Target, a bacterial response regulator receiver protein: MSRLLVVDDEANIRLLYSEELSDEGYSVETAATIAEAVEKLEQQAFDLAVLDIKLKNESGIELLQKIVKERHDMPVILCSAFSCYKDDFSAWLADSYVVKSGDMTELKEEIKRVLAKKAQRRAAGM

Starting binder, a nanobody (VHH) of 114 residues: QVQLVESGGGLVQAGGSLRLSCAASGSSIDLYLMGWYRQAPGKQRELVAAIRRFGGTNYADSVKGRFTLSRDNAKNTVYLQMNSLKPEDTAVYYCNVFSENDYWGQGTQVTVSS

Residues were numbered sequentially along each chain, without an antibody numbering scheme. The site on the target comprised a helical stretch from Q65 to K69, a loop from R71 to P75, a hydrophobic patch of F89, W92 and L93, the neighboring A94, D95 and S96, and a basic helix bearing K117, K118 and R121. The starting nanobody met it through all three CDRs and framework residue L47. Every structure and every effect on binding described here was computed by a predictive model, and none was measured.

Each step made substitutions in the baseline, the best binder up to that point. Step 1 was Y32M in CDR1, where the tyrosine had rested against target H72. The variant ranked worse and was dropped. The model could not place it with confidence, so its contacts were unknown, but a flexible methionine may have supported the histidine less well than a flat ring.

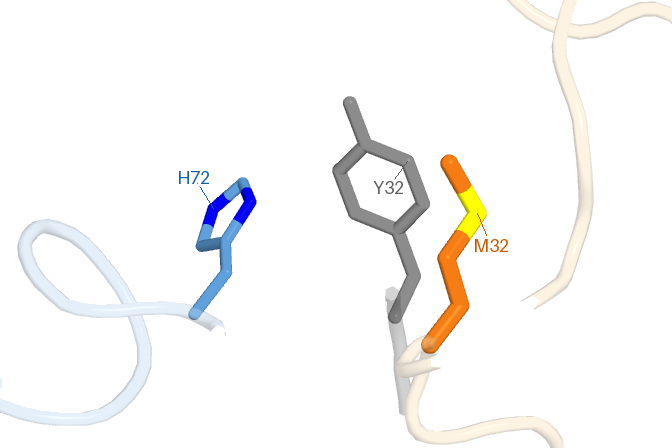
Y32M beside target H72, with the old side chain in gray, the new one in orange and target residues in blue. Dashes in these pictures mark polar contacts in a single prediction; the text follows the consensus of the predictions, so the two can differ.

Step 2, L31T, altered the adjacent CDR1 residue, which also lay against target H72. This design came out behind in the prediction, with no reliable binding mode. Threonine is short and branches close to the backbone, and it perhaps could not cover the histidine as leucine had.

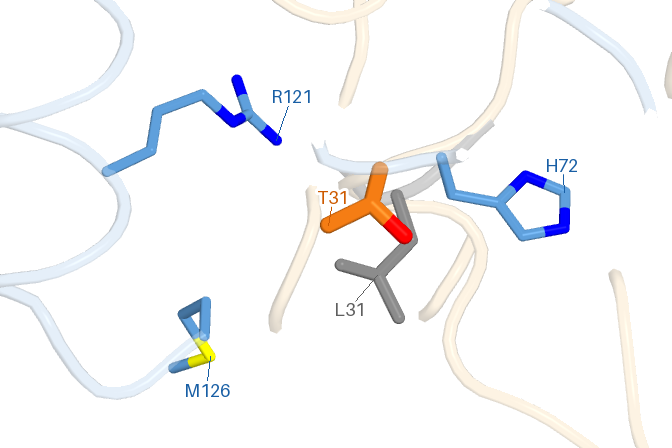
L31T with target H72, R121 and M126.

In step 3, F54Y added a hydroxyl to a CDR2 ring that sat among target D73, P75, D95, K117, K118 and R121. The substitution was predicted to weaken binding. No trustworthy complex emerged; a ring so enclosed may have had neither room nor a partner for the extra polar group.

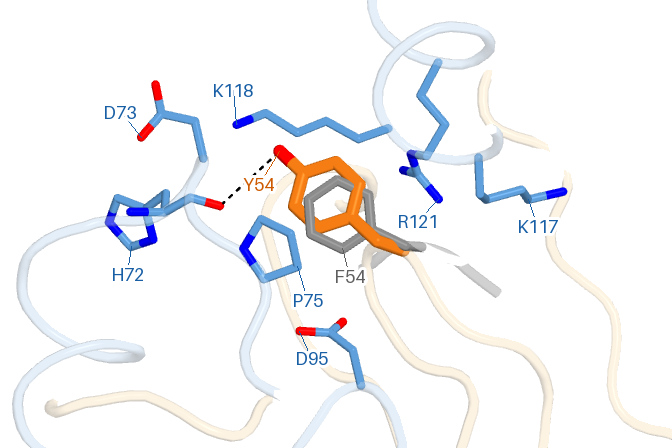
F54Y among target D73, P75, D95, K117, K118 and R121.

Step 4 replaced the same phenylalanine, between the target's loop and basic helix, through F54M. It was inferior by the score, and its placement was uncertain. Methionine kept the hydrophobic character, which suggested that the ring's shape mattered as well.

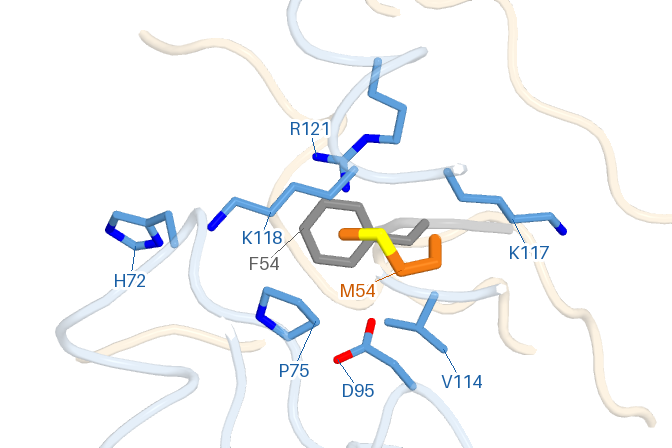
F54M with target P75, D95, V114, K117, K118 and R121.

Step 5 combined R52N and R53L in CDR2 with S99G in CDR3. Binder R52 had hydrogen-bonded to the backbone of target A94 and lain against D95. Binder R53 had formed a salt bridge with target D95 and hydrogen bonds to the backbone of R71, H72 and M74, while binder S99 only grazed target K69. The variant was less likely to bind, by the model, and lacked a dependable pose. Leucine could supply none of the polar side-chain contacts of R53, although the three effects could not be separated.

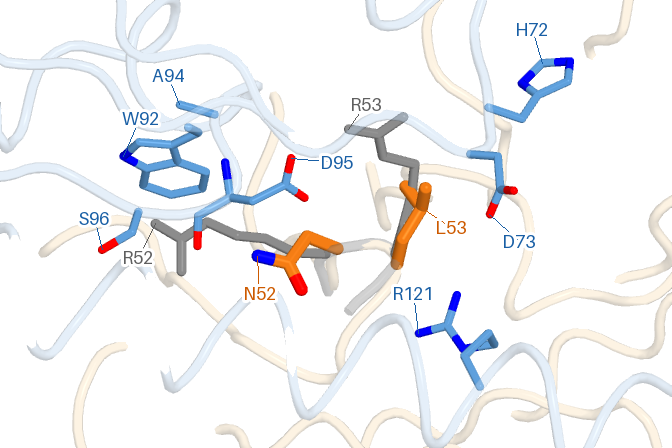
R53L and R52N near target H72, D73, A94 and D95, with the variant laid onto the earlier design's pose.

Step 6 made L33F in CDR1, where leucine had touched target L93. The design ranked far better and became the baseline. The phenylalanine reached target W92 as well as L93, and binder F98 gained contact with target Q65. The larger ring probably filled space over the hydrophobic patch that leucine had left open.

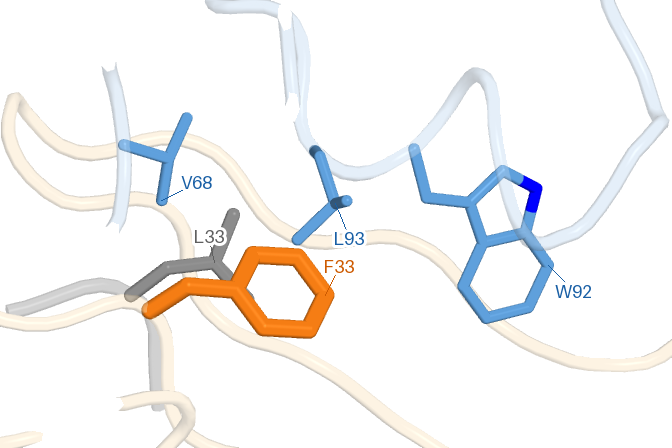
L33F with target V68, W92 and L93.

Step 7 introduced F33M, R53E and S99W. Binder F33 had covered target W92 and L93, and S99 had brushed target K69. Binder R53 had lain along target V68 while bonding to D95 and the loop backbone. This combination fell far behind in the prediction and could not be docked with confidence. A glutamate facing target D95 would be expected to turn attraction into repulsion, though the loss of the ring or the added bulk of tryptophan could also have contributed.

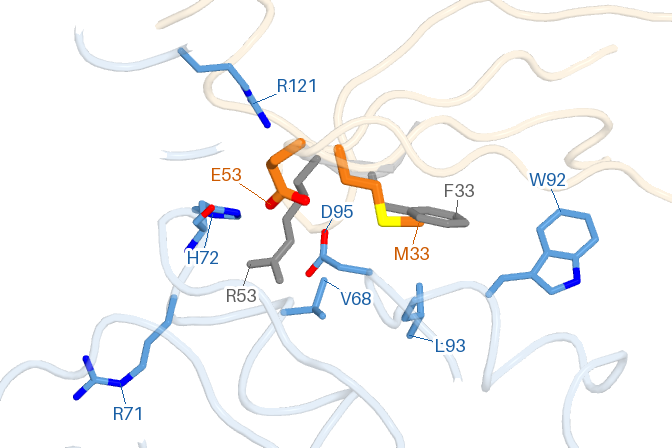
R53E and F33M with target V68, R71, W92, L93 and D95.

In step 8, R53G alone removed the side chain that had linked target V68, R71, M74 and D95. The variant was inferior by the score. Glycine kept only a backbone hydrogen bond to target R121, and its neighbors rearranged. Binder D30 gained a salt bridge to target R121, binder L31 lost a hydrogen bond to target H72 but touched D73, and binder R52 bonded to the backbone of target M74 instead of A94. These new contacts apparently did not make up for the arginine.

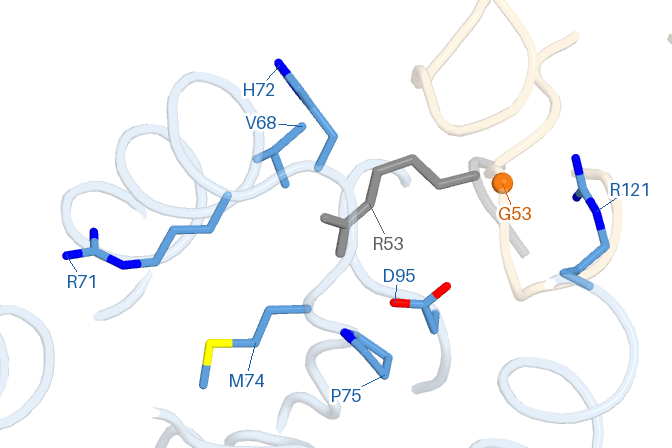
R53G with target V68, R71, M74, D95 and R121.

Step 9 brought together Y32I, F54I and N58S. The original residues had contacted, respectively, target H72, the pocket between target P75 and the basic helix, and target W92. Binding was predicted to weaken greatly, and no convincing complex was found. Removing two aromatic rings plausibly cost much of the packing, but no single substitution could be blamed.

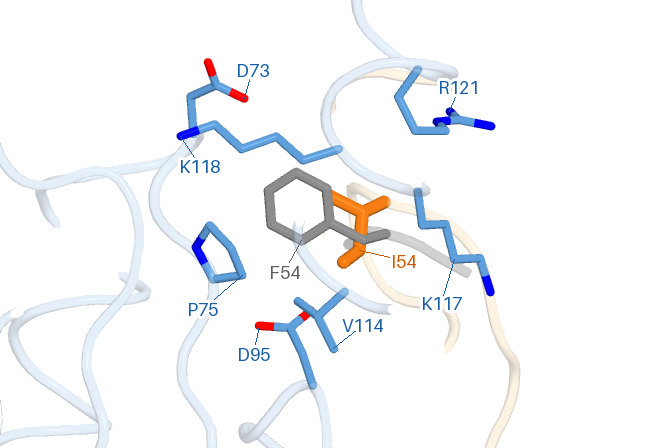
F54I with target D73, P75, D95, K117, K118 and R121.

Step 10 comprised R52M, F54Y and E100Y. Binder R52 had bonded to target A94, and F54 had occupied its pocket. In CDR3, E100 had touched target K69 while lying near the like-charged target E70. The design ranked far worse, with an unresolved binding mode. Any relief of that repulsion went unseen, possibly masked by F54Y, which had already been unfavorable alone.

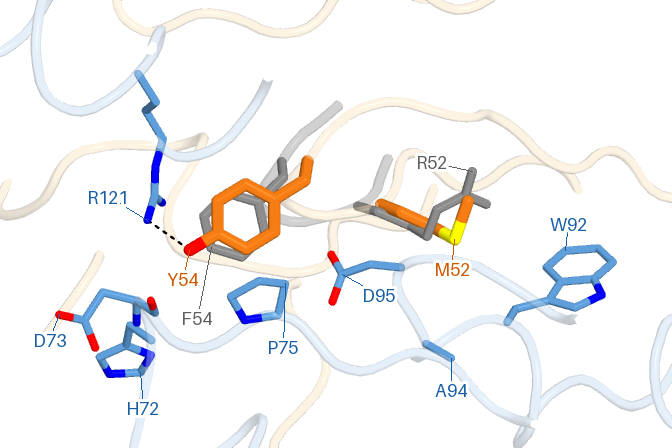
F54Y and R52M with target D73, P75, A94, D95 and R121.

Step 11 made L31R, R52S and G56M. Binder L31 had packed against target H72 and bonded to it through the backbone, R52 had contacted target A94 and D95, and G56 in CDR2 had no stable partner. The variant was more likely to bind, by the model, and all three substitutions were carried forward. Binder R31 preserved both interactions with target H72, S52 hydrogen-bonded to target D95, and M56 lay against target D95 and S96. Binder F54 gained a backbone hydrogen bond to target D95, while R53 lost its own to target R121. A closer fit of CDR2 around the aspartate was a likely explanation, although the credit belonged to the set.

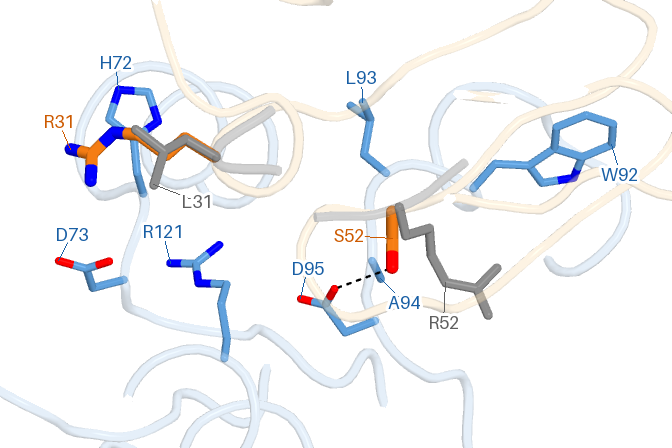
R52S and L31R with target H72, A94 and D95.

Step 12, F33N, put a small amide in place of the ring covering target W92 and L93. It was markedly inferior by the score. Asparagine still touched target L93 and hydrogen-bonded to its backbone, but no longer reached W92. Binder F54 also lost its hydrogen bond to target D95 and its contact with K117, and binder D30 stopped packing against target R121. One polar bond seemed a poor exchange for broad hydrophobic coverage.

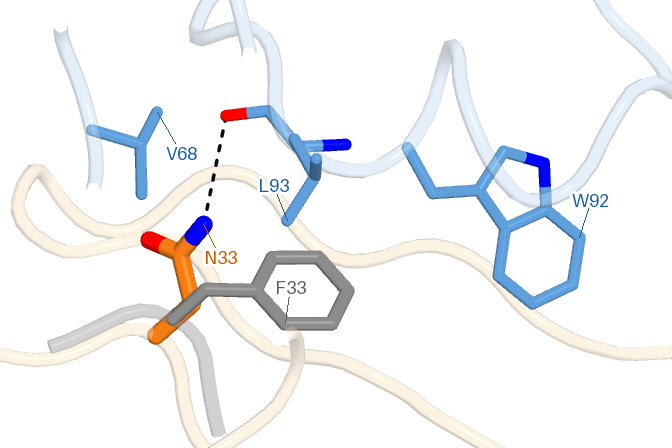
F33N with target V68, W92 and L93.

In step 13, R53N shortened the residue that had spanned target V68, the backbone of R71 and M74, and D95. The variant was much less likely to bind, by the model, and was not placed reliably. Asparagine can donate hydrogen bonds, but it presumably lacked the reach and positive charge that this position needed.

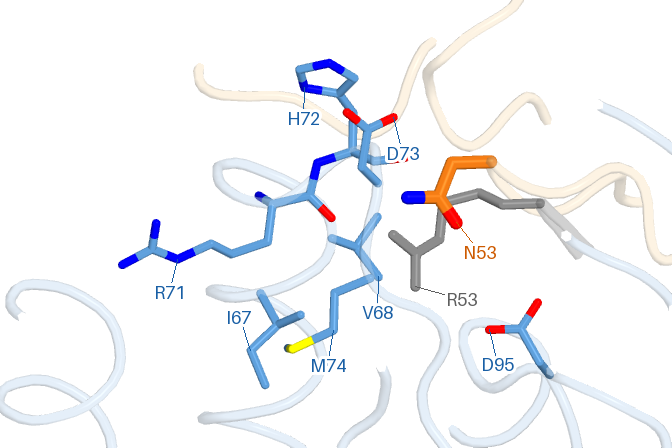
R53N with target V68, R71, M74 and D95.

Step 14 made S99D in CDR3, where serine had only grazed target K69. The design came out ahead in the prediction and became the baseline. Aspartate made equally marginal contact, and elsewhere binder D61 no longer lay close to the like-charged target D87. Attraction to the lysine may have helped, but the contacts did not clearly explain the gain.

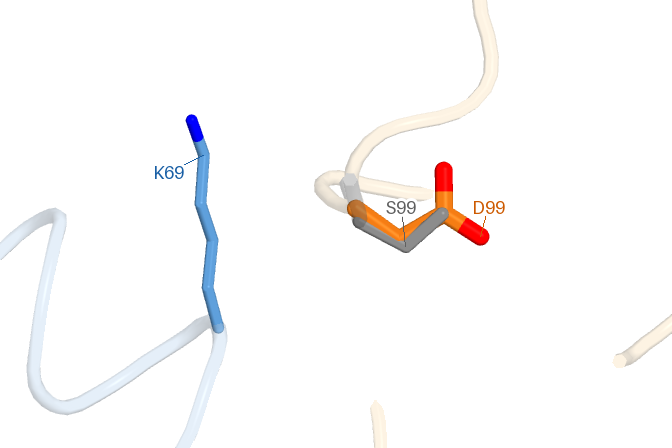
S99D beside target K69.

Step 15 combined F33L, F54Y and F98V. Binder F33 had covered target W92 and L93, F54 had filled the pocket beside target D95, and F98 in CDR3 had lain across target Q65, V68, K69 and L93. The variant ranked far worse and gave no credible pose. It reversed the favorable L33F and repeated the unfavorable F54Y, so the effect of F98V remained unknown.

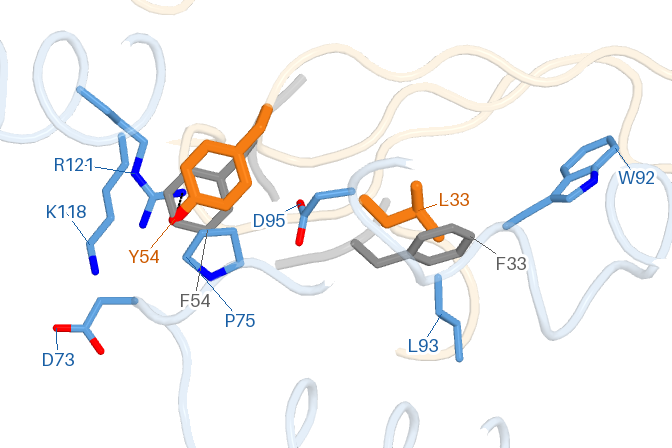
F54Y and F33L with target P75, W92, L93, D95 and R121.

Step 16 introduced F33K, F54Y and M56L, replacing the rings on the target's hydrophobic patch and in its pocket, along with a methionine that touched target D95. These were predicted to weaken binding sharply, and the complex was uncertain. A charged lysine against target W92 and L93 probably added to the cost of F54Y, while M56L could not be judged separately.

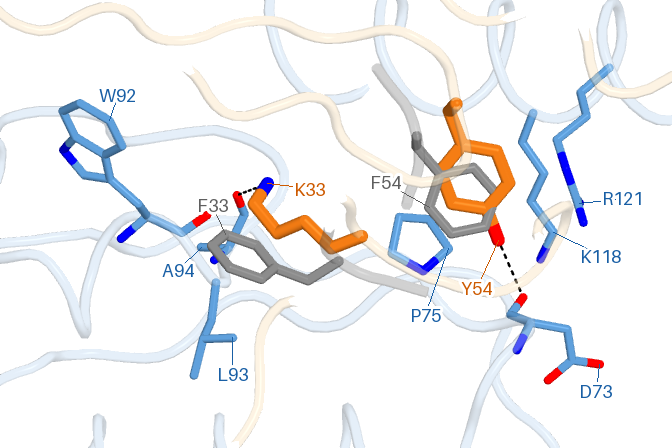
F54Y and F33K with target P75, W92, L93, K118 and R121.

Step 17 made F54I alone, at the ring that had contacted target D73, P75, D95, K117, K118 and R121. It finished far behind in the prediction. Isoleucine retained target D95, K117 and K118 and picked up V114, but lost D73, P75, R121 and the backbone hydrogen bond to D95. Binder S52 also ceased to pack against target D95. The branched side chain seemed unable to bridge the loop and helix as the ring had.

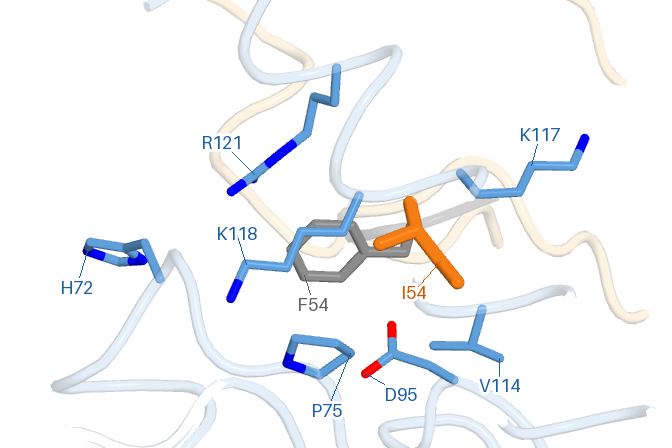
F54I with target P75, D95, V114, K117, K118 and R121.

The best design overall was that of step 14, carrying L31R, L33F, R52S, G56M and S99D. It ranked far better than the starting nanobody, and its interface was predicted with confidence.

Final binder: QVQLVESGGGLVQAGGSLRLSCAASGSSIDRYFMGWYRQAPGKQRELVAAISRFGMTNYADSVKGRFTLSRDNAKNTVYLQMNSLKPEDTAVYYCNVFDENDYWGQGTQVTVSS

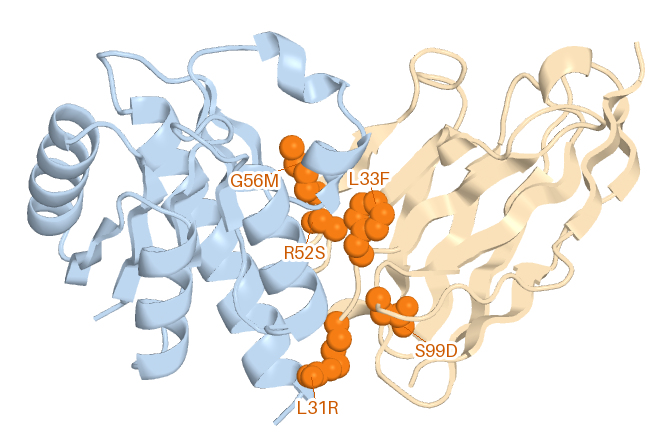
The whole final complex, with the target in pale blue, the binder in pale orange and the side chains that differed from the start as orange spheres.

Overall, the predictions favored an interface carried by binder positions 33, 53 and 54. Position 33 was best served by phenylalanine over target W92 and L93, a patch also contacted by binder L47, A50, N58 and F98. Position 53 called for arginine, long enough to bond to the target's loop backbone while pairing with D95. Position 54 called for phenylalanine between that loop and the basic helix, where tyrosine, methionine and isoleucine all ranked lower. Around this core, the model favored tyrosine at 32 against target H72, aspartate at 99 near target K69, and R31, S52 and M56 as a group. The changes to avoid, by these predictions, were smaller or polar residues at 33, a shortened side chain or lost positive charge at 53, any of the tested replacements at 54, and threonine at 31 or methionine at 32.